Editing a nanobody against a bacterial ASCH domain-containing protein

The target, a bacterial ASCH domain-containing protein: MKQATSPSVWWFEKNKEELPKVGDIAIVTDWNGNPKAIIRTTKVEIVKYKDITPEYAQLEGEGNKTLEYWKKVHWDYYTEEMNKFGEKPNEEMKIVCEYFETIW

The starting binder, a nanobody (VHH): QVQLVESGGGLVQAGGSLRLSCAASGSIANANRPGWYRQAPGKQRELVAAIDRDLILRYADSVKGRFTLSRDNAKNTVYLQMNSLKPEDTAVYYCNVQSSGNYWGQGTQVTVSS

Predicted starting complex, target first:
């Protein structure tokens, strides 16, 4: 079960949005936006991309749950976001590790 | 190359409802964080509701329980159902989609009278 999400600090800075906070409530949806679950943020950590651990990758639960898969998917994701501003990801970039629990 | 066209705004009395639509000229199925933002005069733009690529839907605290974000990927359209409208909801509402670029609509005015 997916228990974390990993947006970049760069995204929040570019969009002038506040970082997630412990206690925030959000809804997991299907592709059409229909609610499937309710989650609550339990922890937020700022971690450099290069310092993401295999344990975190498994907790986030993407693909085969390996760090190698996590890094490939997230590098591609950050590249797509940043390229529209003429920027590139790098190993030192800060990642928001937002942990959550399902409450409904 | 994606264009967004908002519709559905207007003048409504407090307690009323409006449904905003954002039609995209291209696919939004893999869009990063399709959603709605709003900006009242003299204030900063704020998130109203958005769905990220992990399918996590977030609402601003001020609209939880009253507004519902949805999308129809076959029609490349994102919706915002706004119920129990309050004068504080008065703002220009902007659709935003990030796919091959960061795309914003031109905005639709929502005015809620007391």
């Amino acid at each position: 079960m997916k228990q974390a999400t990993s947006p970049s600090v760069w995204w929040f800075e570019k969009n002038k949005e506040e970082l997630p906070k412990v206690g925030d409530i959000a809804i997991v949806t299907d592709w059409n936006g229909n609610p499937k679950a309710i989650i609550r943020t339990t922890k937020v950590e700022i971690v450099k991309y290069k310092d993401i651990t295999p344990e975190y990758a498994q907790l986030e639960g993407e693909g085969n749950k390996t760090l190698e898969y996590w890094k490939k998917v997230h590098w591609d994701y950050y590249t797509e976001e940043m390229n529209k501003f003429g920027e590139k990801p790098n190993e030192e970039m800060k990642i928001v590790c937002e942990y959550f629990e399902t409450i409904w | 190359q994606v264009q967004l066209v908002e519709s559905g705004g207007g003048l409504v009395q407090a307690g009323g409802s409006l449904r905003l639509s954002c039609a995209a000229s291209g696919s939004i199925a893999n869009a990063n964080r399709p959603g709605w933002y709003r900006q009242a005069p003299g204030k900063q733009r704020e998130l109203v509701a958005a769905i990220d690529r992990d399918l996590i839907l977030r609402y601003a605290d001020s609209v939880k329980g009253r507004f519902t974000l949805s999308r129809d990927n076959a029609k490349n359209t994102v919706y915002l159902q706004m119920n129990s409208l309050k004068p504080e909801d008065t703002a220009v509402y902007y659709c935003n989609v990030q796919s091959s670029g960061n795309y914003w609509g031109q905005g639709t005015q929502v005015t809620v009278s007391s």

The site combines strands and helices. The binder's CDR2 loop runs along the target strand carrying Ile27 and Thr29, forming backbone hydrogen bonds with both. CDR1 and CDR3 face a helical region that includes the target's Trp11, Tyr77, Glu81 and Lys84. Residues are numbered sequentially along each chain, without an antibody numbering scheme.

All structures and binding outcomes here are computed predictions, and none has been checked by experiment. Each variant makes one edit to the parent, the best design at that point, and is compared with it.

1. The first edit is arginine 53 to tyrosine, in CDR2. The arginine lies against the target's Tyr77 and forms a salt bridge with its Glu80. This variant ranks lower, so the starting design remains the parent. The complex cannot be modelled with confidence, which leaves no reliable contacts to explain the result.

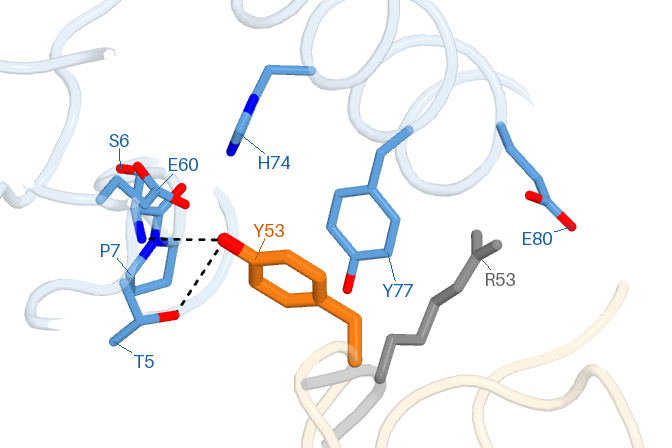
Arginine 53 (gray) to tyrosine (orange), with target residues in blue, including Glu60, Tyr77 and Glu80. In every panel, a dashed line is a polar contact in that particular model; the text counts only contacts that most of the models share.

2. In CDR3, serine 99 to proline replaces a residue that makes no lasting contact with the target. The edit is predicted to strengthen binding, and the variant becomes the parent. Pro99 rests against the target's Trp11, Asn15 and Phe85, while binder Gln98 gives up its contact with Trp11. Proline offers a compact nonpolar ring and restricts the backbone, and either property could help seat the loop.

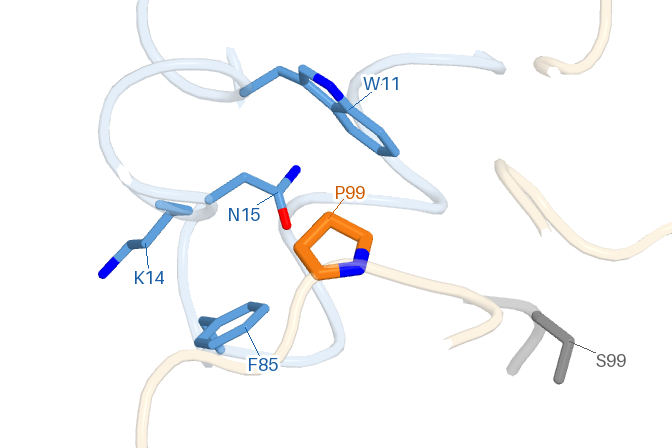
Serine 99 to proline, with the old binder overlaid on the new pose, near target Trp11, Asn15 and Phe85.

3. Arginine 33 to histidine alters a CDR1 residue that touches the target's Trp11 and pairs with its Glu17. Predicted binding weakens, and the edit is dropped. The binder settles in a different position, with His33 against the target's Tyr77, and framework Tyr37 loses its hydrogen bond to target Glu17. Histidine is shorter and mostly uncharged, so it probably cannot hold that glutamate as arginine does.

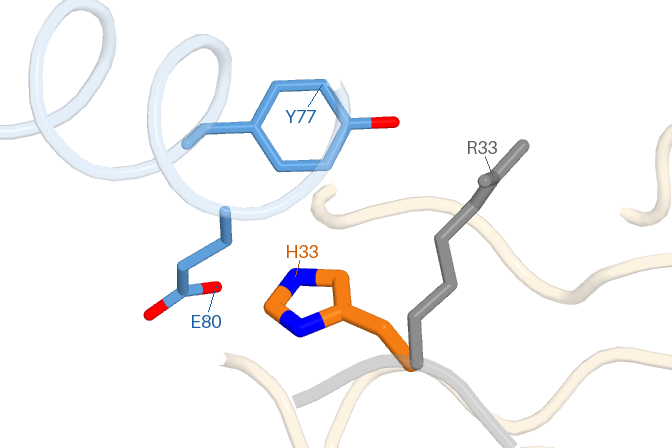
Arginine 33 to histidine, with the old binder overlaid on the new pose, near target Tyr77 and Glu80.

4. Arginine 53 to tyrosine is now tried on the Pro99 parent, where the arginine still meets the target's Tyr77 and Glu80. The variant ranks lower and is set aside. Tyr53 touches target Tyr77 and hydrogen-bonds to the backbone of target Ser6, but the salt bridge is gone and binder Ile56 leaves target Phe100. The ring may disturb the way CDR2 sits.

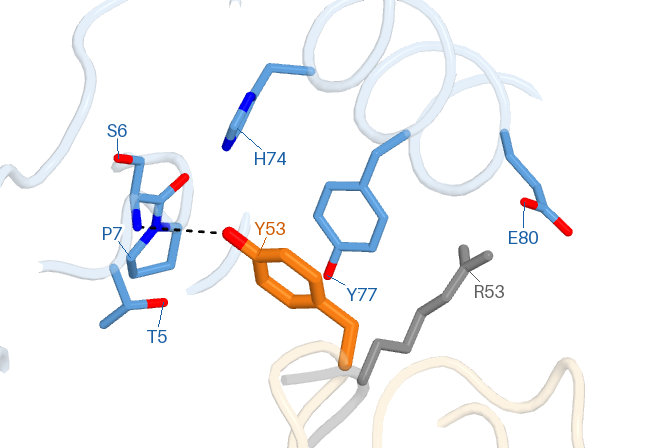
Arginine 53 to tyrosine, with target Ser6, Tyr77 and Glu80.

5. Proline 99 to valine exchanges the ring that contacts the target's Trp11, Asn15 and Phe85 for a branched side chain. This is predicted to impair binding, so proline stays. Val99 only grazes the target's Lys84, although binder Asn30 and Asn32 gain hydrogen bonds to that lysine. Since valine is also nonpolar and similar in size, proline's shape or backbone constraint seems to be what matters.

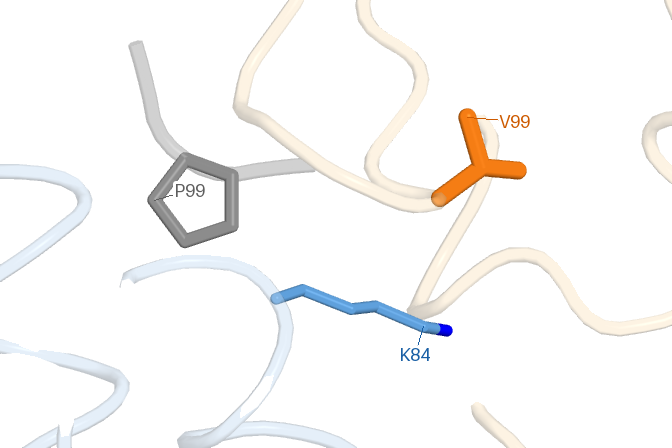
Proline 99 to valine, with the old binder overlaid on the new pose, near target Lys84.

6. Proline 34 to leucine edits a CDR1 residue with no regular target contact. The variant ranks higher and takes over as the parent. Leu34 makes no regular contact either, but CDR3 rearranges: Gln98 trades the target's Lys84 for a hydrogen bond to Trp11, and Pro99 leaves Trp11 and gains target Glu80. The benefit is presumably indirect, perhaps through the binder's own packing, and the contacts do not settle its cause.

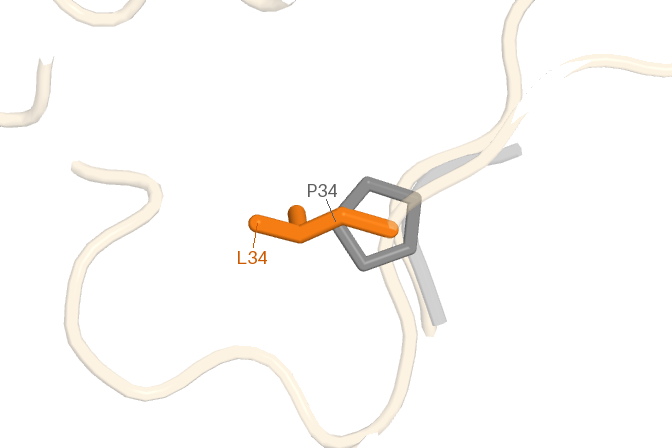
Proline 34 to leucine, with no target residue near enough to show.

7. Asparagine 32 to arginine lengthens a CDR1 side chain that sits against the target's Tyr77. The variant ranks far lower and is discarded. Yet Arg32 touches the target's Trp11 and Tyr77 and forms a salt bridge with its Glu81. These contacts look favorable and do not explain the drop; the long side chain may be hard to accommodate here.

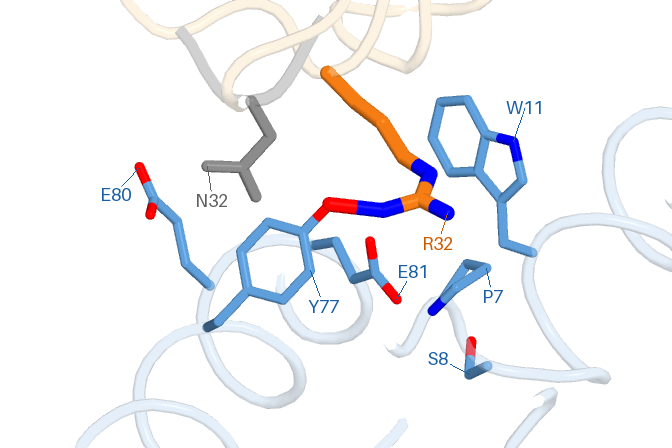
Asparagine 32 to arginine, with target Trp11, Tyr77 and Glu81.

8. At the base of CDR3, asparagine 96 to arginine replaces a residue that does not consistently reach the target. Binding is predicted to improve, and this variant is the new parent. Arg96 hydrogen-bonds to the target's Asn15. Binder Pro99 gains contact with target Lys84 and binder Asn102 with target Phe85, while Gln98 loses its bond to Trp11. Arginine's length likely lets it span a gap that asparagine cannot.

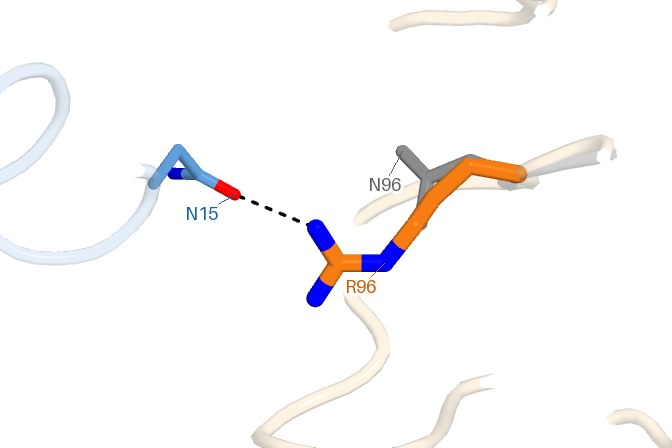
Asparagine 96 to arginine, with target Asn15.

9. Arginine 53 to tyrosine is tested on the parent carrying Leu34 and Arg96, where the arginine's one contact is its salt bridge to target Glu80. The variant ranks lower, leaving the parent in place. Tyr53 leans on the target's Tyr77 instead. Either the lost charge or the added ring could be responsible, and this edit cannot separate the two.

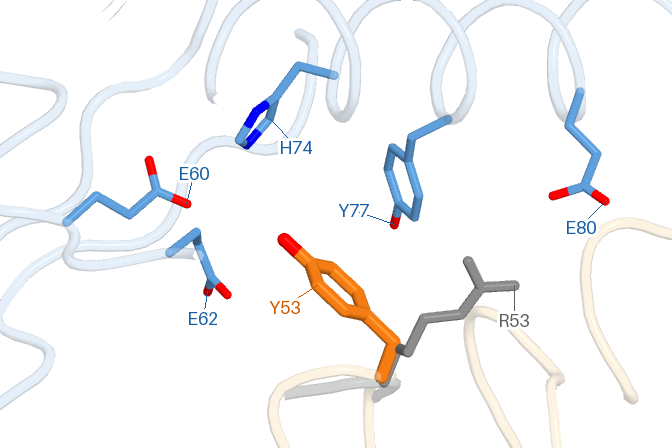
Arginine 53 to tyrosine, with target Glu62, Tyr77 and Glu80.

10. Arginine 33 to histidine is also tried on this parent, in which the arginine contacts the target's Trp11 and Glu17. The edit is predicted to weaken binding and is not kept. His33 retains the Trp11 contact but has no salt bridge, and binder Gln98 loses a hydrogen bond to target Asn15. Touching the tryptophan is apparently not enough.

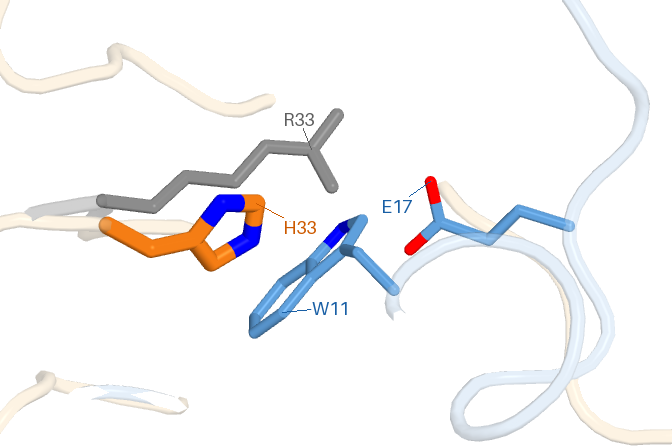
Arginine 33 to histidine, with target Trp11 and Glu17.

11. Asparagine 32 to lysine puts a flexible, positive side chain in place of the one resting on target Tyr77. Predicted binding is much weaker, and the parent stands. Lys32 merely brushes the target's Tyr77 and Glu80, and a new salt bridge between binder Asp61 and target Lys21 does not compensate. As with arginine, length may be the problem, despite the acidic neighbors.

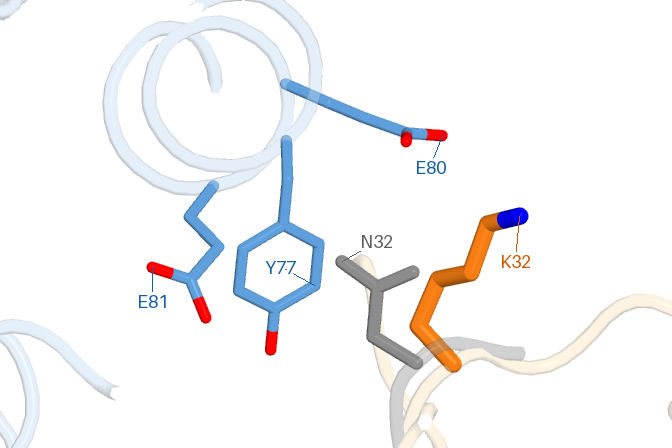
Asparagine 32 to lysine, with target Tyr77, Glu80 and Glu81.

12. Arginine 53 to glycine removes the side chain that pairs with the target's Glu80. The variant ranks about level with the parent, which is retained. Gly53 makes no persistent contact, while binder Asn32 gains a hydrogen bond to target Glu81. The salt bridge thus appears dispensable, which suggests that tyrosine's penalty comes more from its bulky ring than from the missing charge.

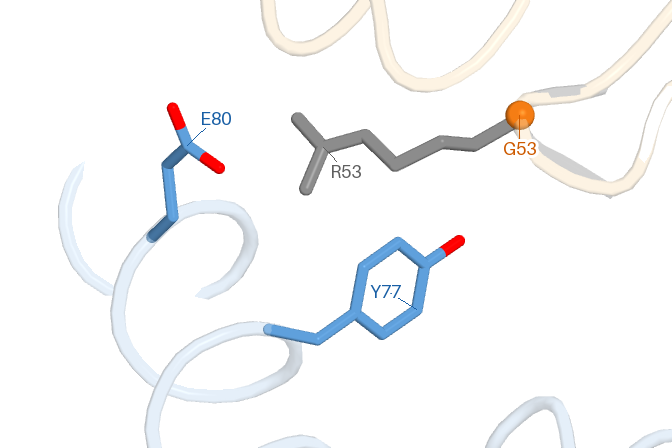
Arginine 53 to glycine, with target Tyr77 and Glu80.

13. In CDR2, leucine 55 to isoleucine changes a residue that touches the target's Thr29, Asp30 and Trp31 and shares a backbone hydrogen bond with Thr29. This is predicted to impair binding severely, so leucine stays. Ile55 keeps both interactions with Thr29 but no longer reaches Asp30 or Trp31. Isoleucine branches closer to the backbone, and that shape probably covers this patch less well.

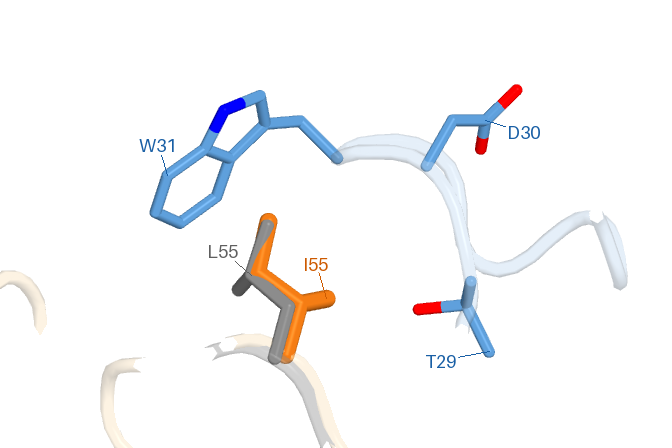
Leucine 55 to isoleucine, with target Thr29, Asp30 and Trp31.

14. Asparagine 32 to tyrosine swaps the small amide beside target Tyr77 for an aromatic ring. The variant ranks far below the parent and is dropped. Tyr32 contacts the target's Tyr77, Glu80 and Glu81 and hydrogen-bonds to Glu80, while binder Pro99 loses its contact with Glu80. Arginine, lysine and tyrosine are all larger than asparagine, so a size limit is the simplest inference.

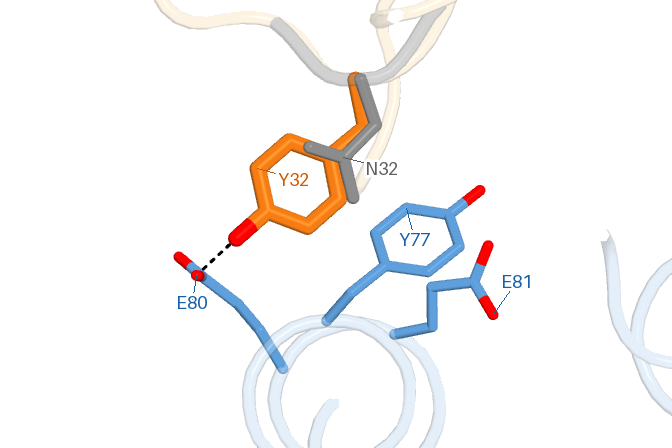
Asparagine 32 to tyrosine, with target Tyr77, Glu80 and Glu81.

15. Arginine 58 to methionine takes the charge from a CDR2 residue that forms a salt bridge with the target's Glu98. A large loss of binding is predicted, and the edit is rejected. Met58 makes only slight contact with target Ala26. Methionine is long but cannot pair with a carboxylate, so this salt bridge, unlike the one at position 53, appears important.

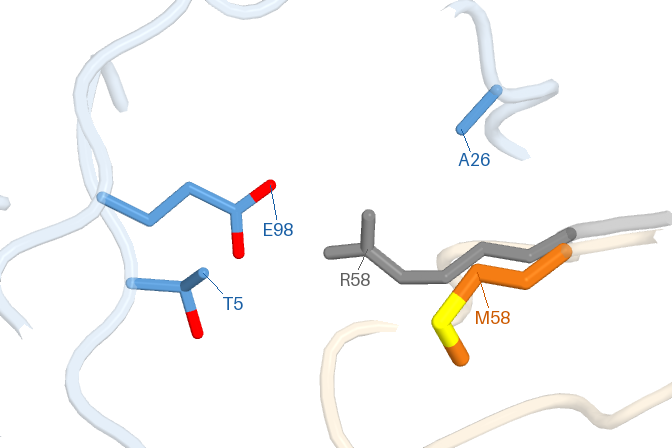
Arginine 58 to methionine, with target Ala26 and Glu98.

16. Leucine 57 to isoleucine concerns a CDR2 residue that lies over the target's Ile27 and Thr29, with a backbone hydrogen bond to Ile27. The variant ranks lower, and the parent is unchanged. Ile57 preserves that bond and the Thr29 contact but loses the side-chain contact with Ile27. As at position 55, leucine's shape seems to fit the strand better.

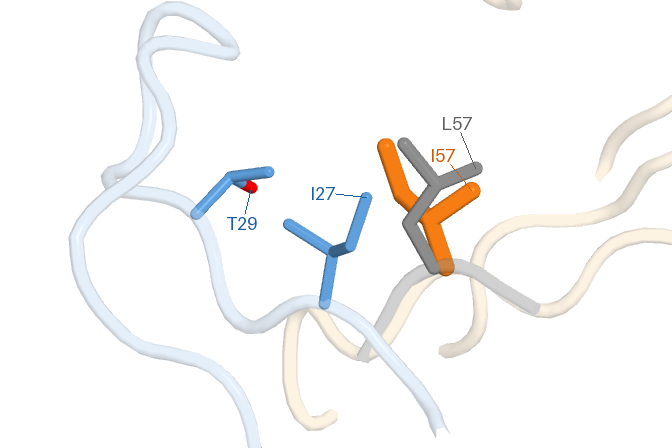
Leucine 57 to isoleucine, with target Ile27 and Thr29.

17. Proline 99 to alanine trims a residue that, in this parent, rests against the target's Glu80, Glu81 and Lys84. The edit is predicted to weaken binding greatly and is not carried forward. Ala99 scarcely meets Glu80 and Lys84, binder Gln98 loses its bond to target Asn15, and binder Asn102 leaves target Phe85. These wider losses suggest that proline organizes CDR3 in a way that serine, valine and alanine do not.

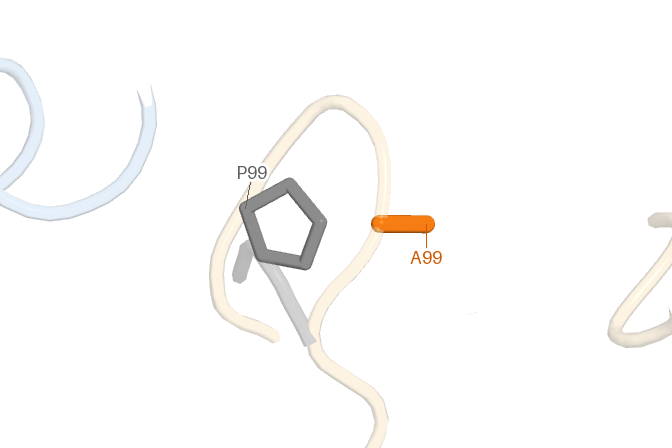
Proline 99 to alanine, with the old binder overlaid on the new pose and no target residue near enough to show.

18. Glycine 101 to alanine adds a methyl group to a CDR3 residue in faint contact with the target's Lys84 and Phe85. Predicted binding is essentially unchanged, and the parent is kept. Ala101 has no consistent target contact. The position probably lies at the edge of the interface, where a methyl group matters little.

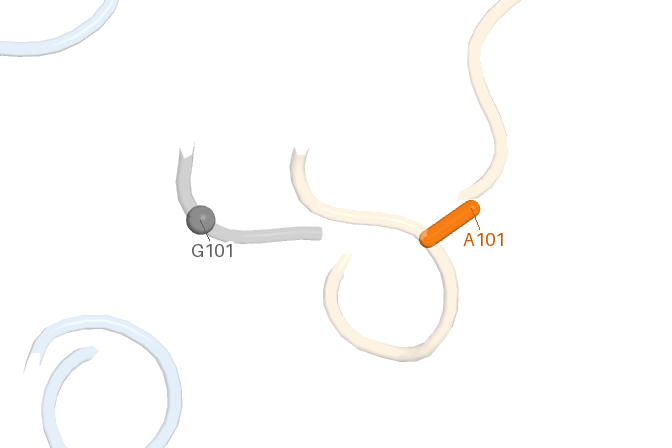
Glycine 101 to alanine, with the old binder overlaid on the new pose and no target residue near enough to show.

19. Arginine 33 to methionine substitutes a long, neutral side chain for the one engaging the target's Trp11 and Glu17. The variant ranks lower, so arginine stays. Met33 only skims Trp11, and binder Arg96 loses its hydrogen bond to target Asn15. Both methionine and histidine forfeit the Glu17 salt bridge, which points to a need for positive charge as well as reach.

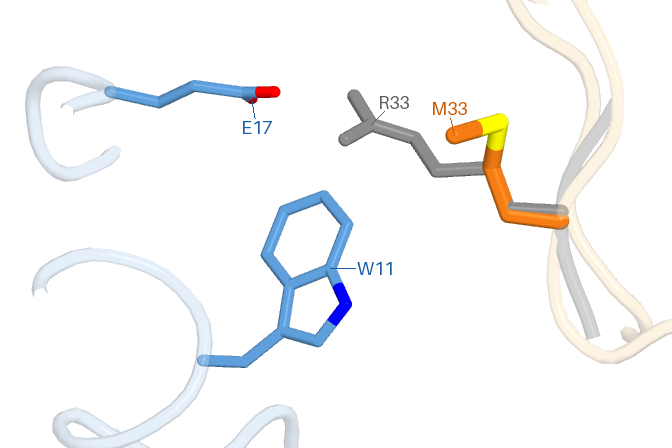
Arginine 33 to methionine, with target Trp11 and Glu17.

The best design overall is variant 8, which combines serine 99 to proline, proline 34 to leucine and asparagine 96 to arginine. It ranks far higher than the starting design, and its interface is predicted with confidence.

Its sequence: QVQLVESGGGLVQAGGSLRLSCAASGSIANANRLGWYRQAPGKQRELVAAIDRDLILRYADSVKGRFTLSRDNAKNTVYLQMNSLKPEDTAVYYCRVQPSGNYWGQGTQVTVSS

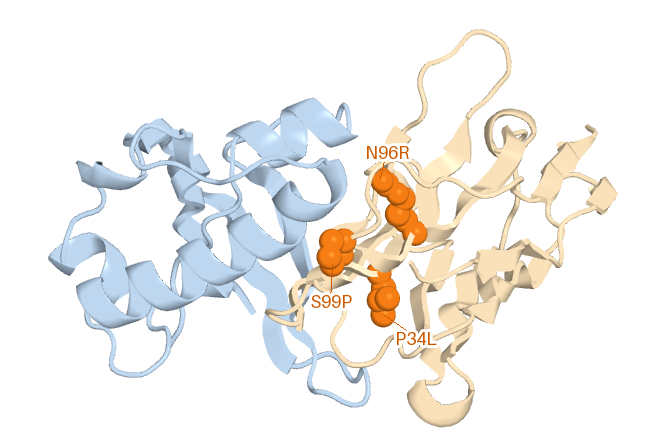
The final complex, with the target in pale blue, the binder in pale orange and the edited side chains as orange spheres.

For this target, the predictions favor a CDR2 that pairs with the strand at Ile27 and Thr29 and covers it with leucines at binder positions 55 and 57. They favor arginines at binder positions 33 and 58, opposite the target's Glu17 and Glu98. In CDR3, they favor Arg96 reaching target Asn15 and Pro99 lying against the target helix at Glu80, Glu81 and Lys84. Binder Leu34 is preferred to proline without making a regular contact, and the small Asn32 suits the space beside target Tyr77.

The predictions disfavor large side chains at binder position 32, even ones that add contacts, along with tyrosine at 53, isoleucine at 55 or 57, neutral replacements at 33 or 58, and valine or alanine at 99. Glycine at 53 and alanine at 101 are tolerated but bring no predicted gain.